# A helical minibinder against a coiled coil domain-containing protein

The target, a coiled coil domain-containing protein from a Chromatiaceae bacterium: MTTREEYLQKLKSQLDQWNADIKVLEGKAEEAQAQAAEEYHKQLDSLRSMRDDATKRYAEIQDATTDAWHEIMKATDRAWDAWIDAFTQARSKIAKDDK

The starting design, a 94-residue minibinder: MSEEEKKKKEIEKLKRREKMLKEIKKDIEDLKKEVVEHFDRMEEEIKKKGGGDEEAIRLLRALKILQVFGFLVFLARLDAMIREAKEKRKKLEQ

In silico complex, binder last:
Amino acid sequence: MTTREEYLQKLKSQLDQWNADIKVLEGKAEEAQAQAAEEYHKQLDSLRSMRDDATKRYAEIQDATTDAWHEIMKATDRAWDAWIDAFTQARSKIAKDDK
Amino acid sequence: MSEEEKKKKEIEKLKRREKMLKEIKKDIEDLKKEVVEHFDRMEEEIKKKGGGDEEAIRLLRALKILQVFGFLVFLARLDAMIREAKEKRKKLEQ
Repeated sequence: MTTREEYLQKLKSQLDQWNADIKVLEGKAEEAQAQAAEEYHKQLDSLRSMRDDATKRYAEIQDATTDAWHEIMKATDRAWDAWIDAFTQARSKIAKDDK
Repeated sequence: MSEEEKKKKEIEKLKRREKMLKEIKKDIEDLKKEVVEHFDRMEEEIKKKGGGDEEAIRLLRALKILQVFGFLVFLARLDAMIREAKEKRKKLEQ
């Protein structure tokens, strides 16, 4: 059974990675030409709003009571870790191709 | 290796990268749909149980929002990578 603390650490690591990805996109938007820049800016506006919301949601997850947390783990399929692993595998494949 | 052979190999590498990235994007889009549907089903099951599960529902929605955010960020990164690879390939093909 994955502990609450282990799961929170995994979520925090993912959130940090996603925030870093937004910074990369910000750099690409600054360098992009005309139409591509517009696409980046539209995506960035949406992502920044969702980042703010995601930060609040993470704080709520940290503050959840033990009973609420157990209820969620009871209701949550074990596939959750597999979903997070899909991002990791995709990033690894991309990193190998960069070499 | 001649400069022309290096250029041709780089074009082929970029084509392969574009294909790989598009395949990953489709897989991630399919996974996102599955994840959203799974969270929606879990929420409905908790609601049917009733009995003061409001905090559990709020927590479930918070987890859903966090996951959707992650999917959208990753998909935006893939779009940027695909665009960049395509632009590089087109410049070499001129």

The site was mostly helical. The target offered aromatic side chains such as Trp18, Trp80, Trp83 and Phe87, aliphatic ones such as Ile61 and Ile94, and charges such as Asp21 and Asp97. The binder met them with two helices joined by a loop.

All structures and outcomes were computed, and none was tested by experiment. Each variant was compared with its parent, the best design up to that point. Mutations always refer to the binder.

## Side chains along the two helices

F69Y/G70P was a predicted loss for binding. In the binder's second helix, Phe69 had nestled among the target's Leu15, Trp18, Ile22, Met50, Arg51 and Ala54. Tyrosine kept Trp18 and Met50 and hydrogen-bonded to target Asp53, but left the rest. Pro70 reached target Gln14 and Trp18, where glycine had made little contact. Either a hydroxyl in a greasy pocket or a proline straining the helix could have been responsible.

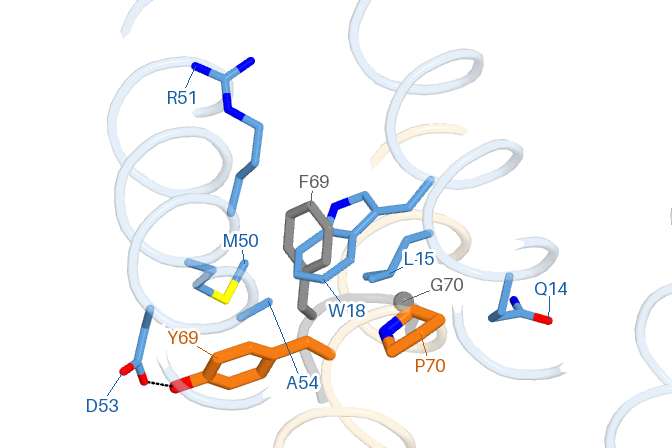
F69Y/G70P near target Trp18, Met50 and Asp53, with old side chains in gray, new ones in orange and target residues in blue. Each close-up shows one of several predicted models, with close polar atoms joined by dashes; only those that persist from model to model count as bonds in the text.

In the V35P variant, the modelled interaction with the target was preserved. Val35, in the first helix, had rested on target Trp83. Proline made no steady contact, and binder His38 also left that ring, suggesting that these contacts were dispensable.

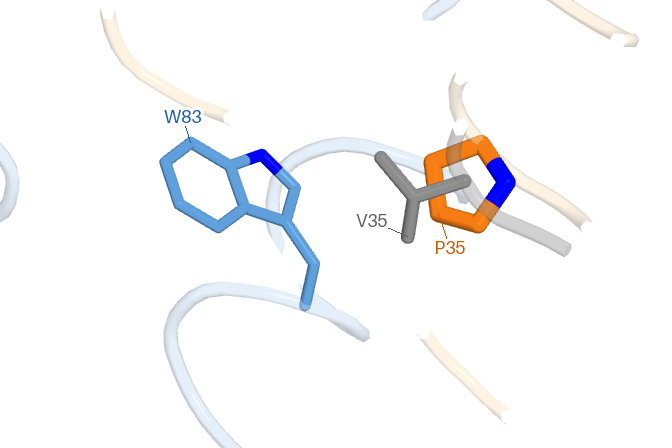
V35P beside target Trp83.

As I read the prediction, E55N was a non-event for binding. Glu55, early in the second helix, had hydrogen-bonded to target Thr65 and lain against it and Ala68. The shorter asparagine merely touched Thr65, so the hydrogen bonds seemed to contribute little.

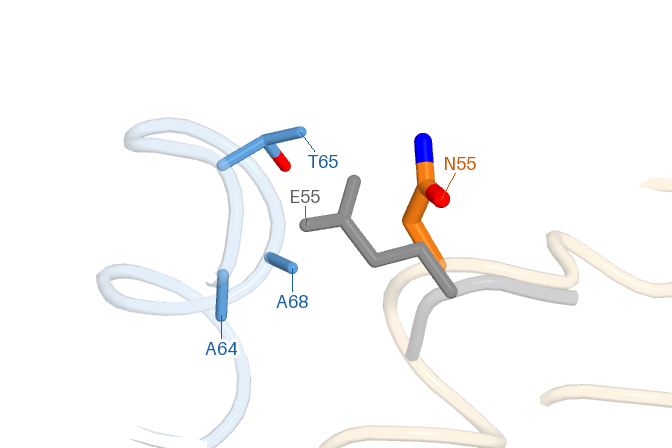
E55N with target Ala64, Thr65 and Ala68.

Against the target, the R77K form was predicted to perform on a par with the parent. Lysine kept the second helix's salt bridge to target Asp21 while giving up arginine's contacts with Val24 and Leu25, which apparently mattered little.

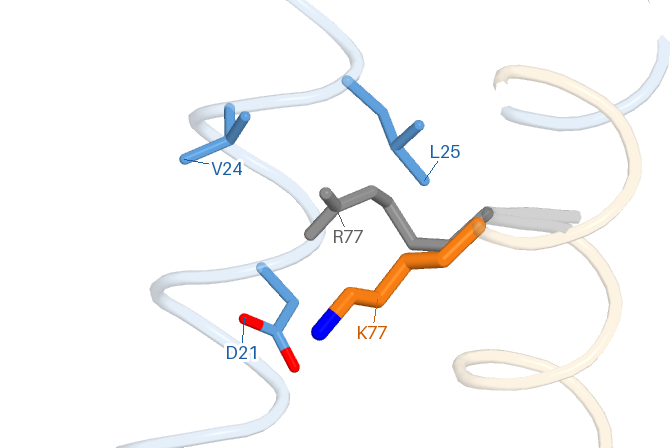
R77K with target Asp21, Val24 and Leu25.

With I65V, the binder's computed affinity held steady. Both side chains leaned from the second helix onto target Arg57, and valine, one carbon smaller, appeared sufficient.

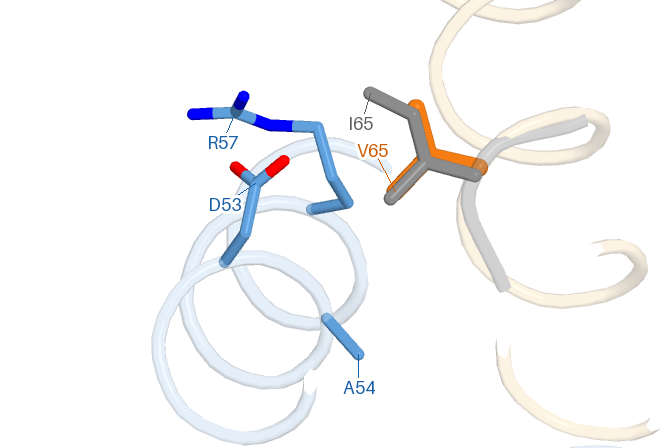
I65V with target Asp53, Ala54 and Arg57.

Variant R17K/A62L had lower predicted affinity than the parent. Arg17, in the first helix, had formed salt bridges with target Asp97 and Asp98; lysine retained only the latter. Leu62, in the second helix, met target Arg57 and Ile61 just as alanine had. Elsewhere, binder Met20 and Ile24 lost target Ile94, and binder Phe69 lost Leu15. This variant alone could not separate the two mutations.

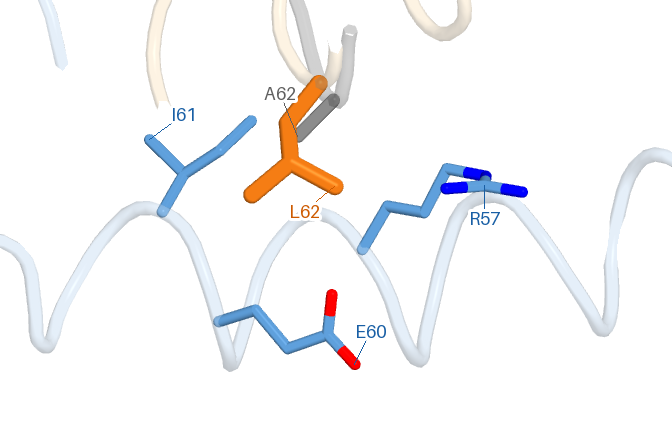
A62L with target Arg57, Glu60 and Ile61.

R17K by itself was binding-neutral in the model. Lysine again paired only with target Asp98, so the link to Asp97 seemed expendable. That implicated A62L, alone or in combination, in the previous loss, perhaps because leucine crowded a space that suited alanine.

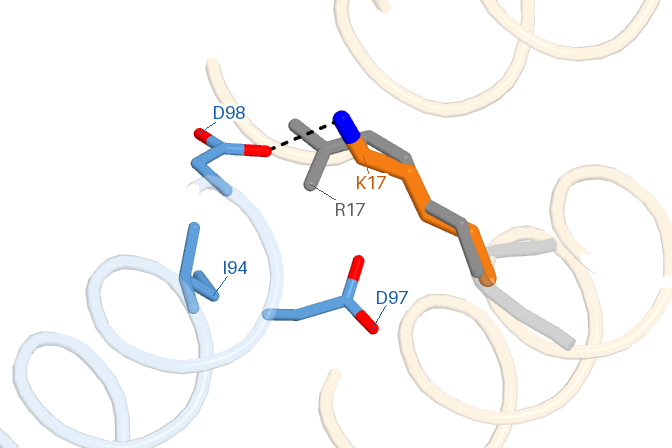
R17K with target Ile94, Asp97 and Asp98.

In the E55M variant, the predicted interaction was preserved. Methionine gave up the hydrogen bonds to target Thr65 and only grazed Ala68, while binder Phe69 lost target Leu15. As with asparagine, position 55 looked permissive.

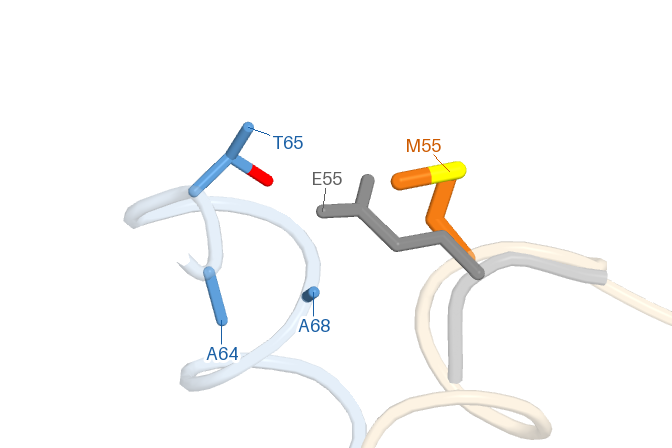
E55M with target Ala64, Thr65 and Ala68.

## The aromatic surfaces and the connecting loop

To my eye, V35F/F69I was a loss for predicted binding. Phe35 lay on target Trp83, as valine had. Ile69 touched target Trp18, Met50, Asp53 and Ala54 but no longer Leu15, Ile22 or Arg51. A short, branched side chain may have underfilled that pocket, although a cost from Phe35 could not be excluded.

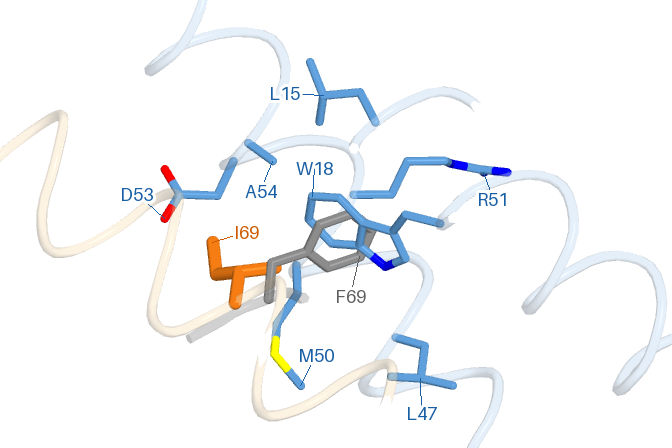
F69I with target Leu15, Trp18, Met50, Arg51 and Ala54.

The Q67S form was predicted to perform better than the parent. Gln67, in the second helix, had only brushed target Leu11, Trp80 and Phe87. Serine settled against target Trp83, and binder Phe71 gained that ring as binder His38 and Phe39 left it. Removing a long polar side chain plausibly let the tryptophan sit closer to the second helix. Q67S was carried forward into the new parent.

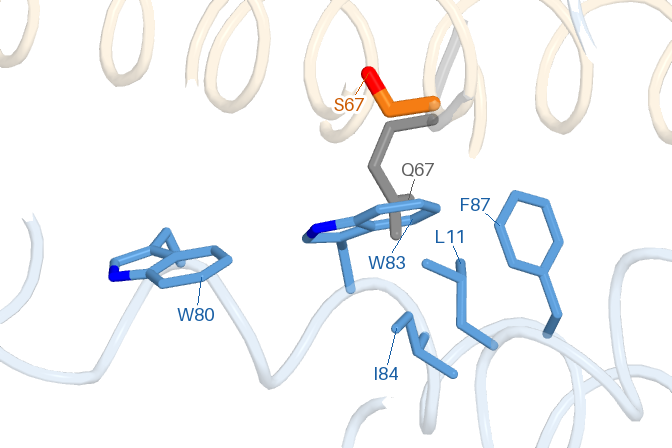
Q67S with target Leu11, Trp80, Trp83 and Phe87.

When the binder was modified by G50Y, its modelled affinity held steady. Gly50, in the loop, had had no stable partner. Tyrosine lay against target Ala68 and Glu71 and hydrogen-bonded to the latter, while binder Ile24 lost target Lys93 and binder Met42 lost Thr76. The added contacts brought no net benefit, and the mutation was not kept.

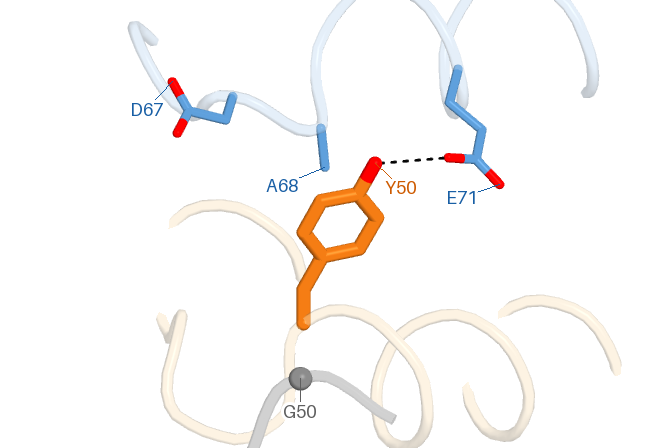
G50Y with target Asp67, Ala68 and Glu71.

Variant F74Y matched the parent in computed affinity. Phe74, in the second helix, had contacted target Phe87, Ala90 and Arg91. Tyrosine stayed on Phe87 and hydrogen-bonded to its backbone, which may have offset leaving the other two.

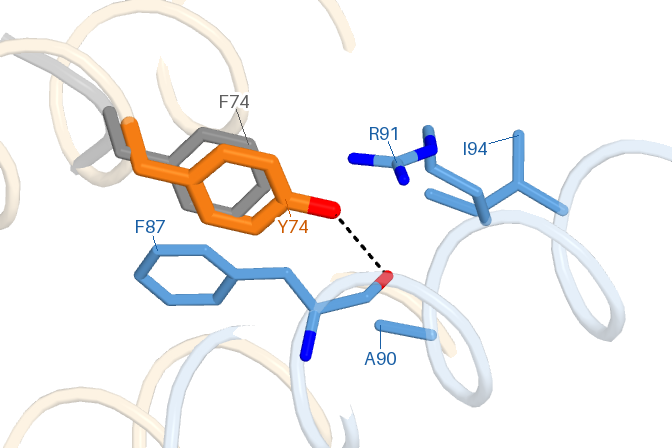
F74Y with target Phe87, Ala90, Arg91 and Ile94.

## The second helix facing Trp18 and Ile61

V73I was a predicted loss for binding. Isoleucine kept valine's contacts with target Trp18, Asp21 and Ile22 and added Leu47, while binder Phe69 lost target Leu15. The extra carbon may have crowded a snug site. The contacts did not settle this, since Leu15 had also been lost without penalty in E55M.

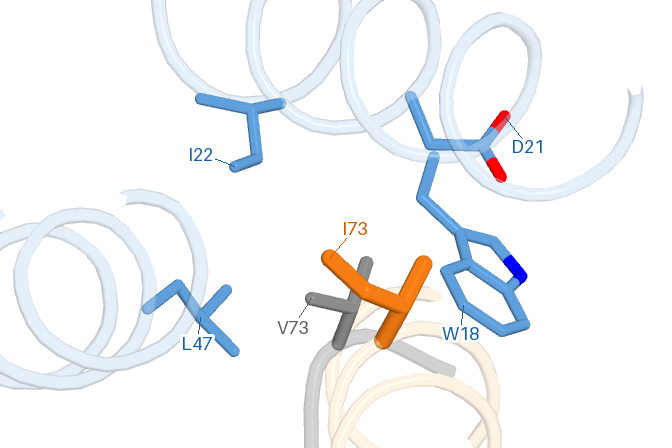
V73I with target Trp18, Asp21, Ile22 and Leu47.

In the A62V/L72K variant, the modelled interaction was weakened. Val62 still met target Arg57 and Ile61, and Lys72 still met Met50, but binder Leu63 lost target Ile61 and binder Leu66 lost Trp18. Extra bulk at 62 would fit the earlier leucine result, yet a charge beside a methionine was also a plausible cause.

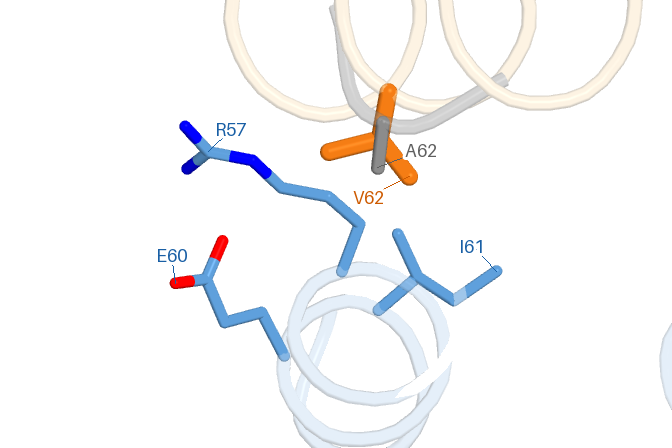
A62V with target Arg57, Glu60 and Ile61.

The way I see it, F69L was a large loss for predicted binding. Leucine held on to target Trp18, Met50 and Ala54 but fell short of Leu15, Ile22 and Arg51. This single mutation isolated position 69, and it suggested that hydrophobicity alone was insufficient. The pocket seemed to need phenylalanine's flat, nonpolar ring, in keeping with the tyrosine and isoleucine variants.

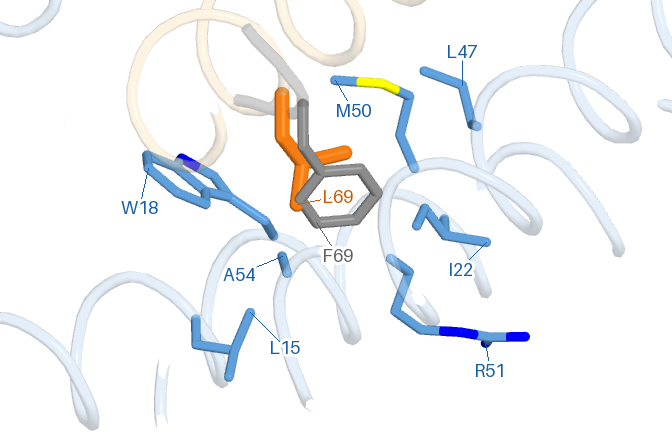
F69L with target Leu15, Trp18, Ile22, Met50, Arg51 and Ala54.

The L63F/R77Q form performed on a par with the parent in the prediction. Phe63 kept target Tyr7 and Ile61 and exchanged Trp80 for Leu11 and Ile72. Gln77 gave up the salt bridge to target Asp21, but escaped the like charge of target Lys28 and hydrogen-bonded to Arg91. Both mutations may have been harmless, or their effects may have cancelled.

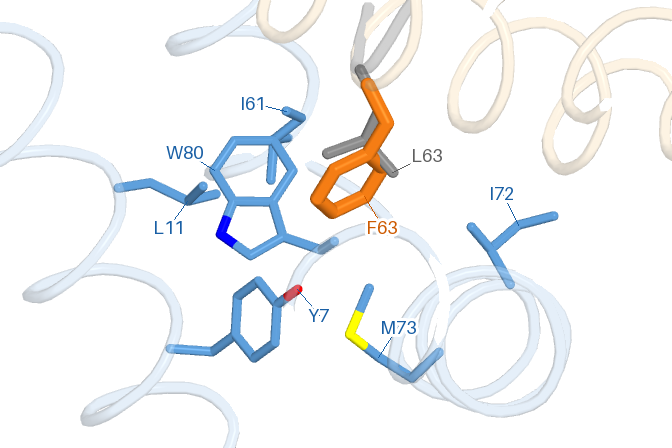
L63F with target Tyr7, Leu11, Ile61, Ile72 and Trp80.

## The first helix and the interface margins

With I28F/K32N, the binder's predicted affinity rose. In the parent, neither Ile28 nor Lys32 of the first helix had held a steady contact. Phe28 reached target Ala86, Phe87 and Ala90, whereas Asn32 still had no partner. A ring covering this nonpolar patch was the likelier explanation, although neither mutation was tried alone. Both joined Q67S in the new parent.

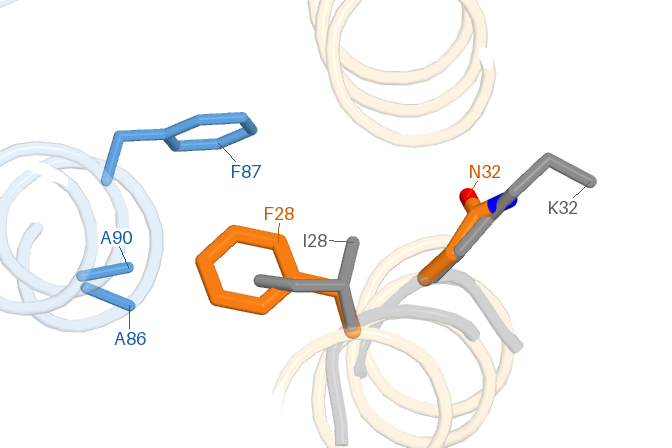
I28F/K32N with target Ala86, Phe87 and Ala90.

Variant G50Y/M81L had lower computed affinity than that parent. Tyr50 touched target Glu71, this time without a hydrogen bond, and binder Ala56 lost Glu71. Leu81, in the second helix, met target Ile94 as methionine had. The earlier neutrality of G50Y cast suspicion on M81L, but the parent had since changed, and the contacts offered no clear cause.

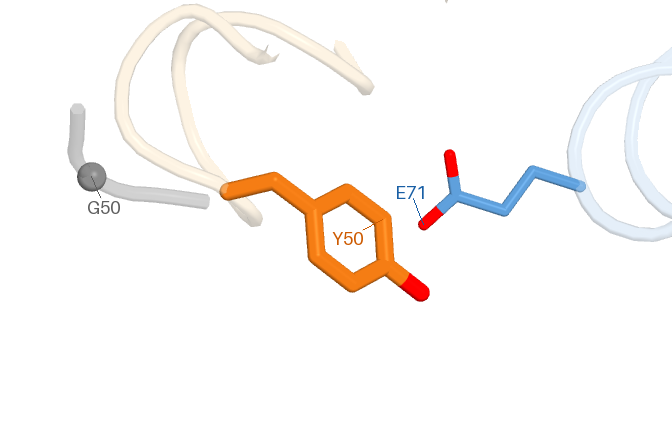
G50Y beside target Glu71, with the old binder laid onto the new pose.

K13R was predicted to be binding-neutral. Lys13, in the first helix, had scarcely reached target Asp97 and Lys99. Arginine formed a salt bridge with Asp97, but such pairs often add little where water competes for the charges. The parent was retained.

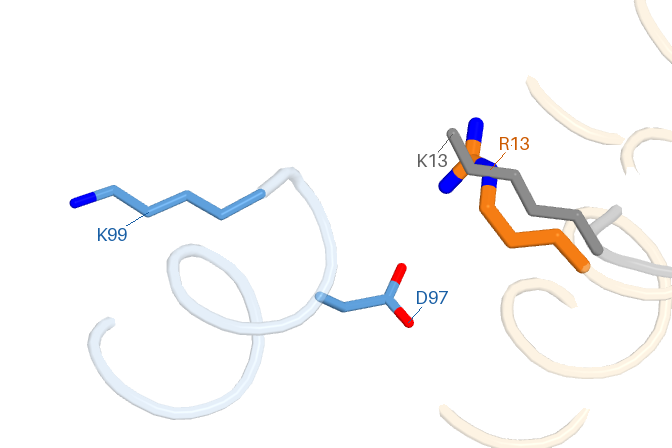
K13R with target Asp97 and Lys99.

## What the target wants from a binder

The best design carried I28F/K32N/Q67S. Its predicted binding was far better than that of the starting design, and its interface was modelled with confidence.

Its sequence: MSEEEKKKKEIEKLKRREKMLKEIKKDFEDLNKEVVEHFDRMEEEIKKKGGGDEEAIRLLRALKILSVFGFLVFLARLDAMIREAKEKRKKLEQ

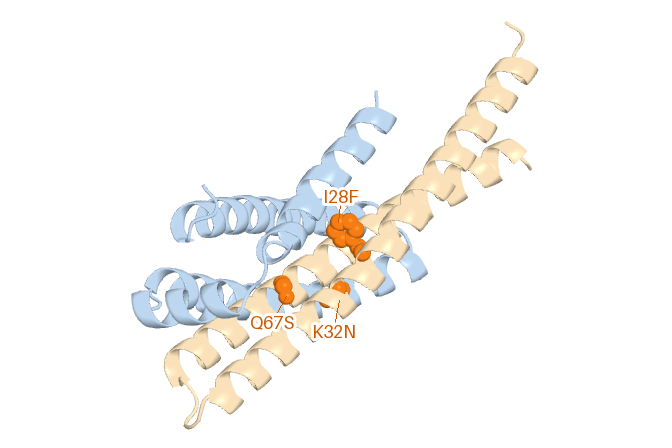
The whole final complex, with the target in pale blue, the binder in pale orange and side chains that differ from the start as orange spheres.

The predictions favored a hydrophobic interface with closely matched side-chain sizes. The clearest requirement was binder Phe69, in the pocket around target Leu15, Trp18, Ile22 and Met50. Valine was preferred to isoleucine at nearby position 73, and the small Ser67 to glutamine beside target Trp83. Phe28, introduced with Asn32, joined binder Phe71 and Phe74 around target Phe87, and tyrosine also served at 74. Binder Leu59 and Leu66 made broad nonpolar contacts, though neither was varied.

The models argued against replacing Phe69 or enlarging Val73. On the weaker evidence of paired mutations, they also discouraged bulk at Ala62, proline at 70, lysine at 72 and leucine at 81. Positions 13, 17, 35, 55, 65 and 77 tolerated the substitutions tried, and peripheral salt bridges and hydrogen bonds came and went with little predicted effect. What the predictions favored was fitting the target's nonpolar surfaces closely without crowding them.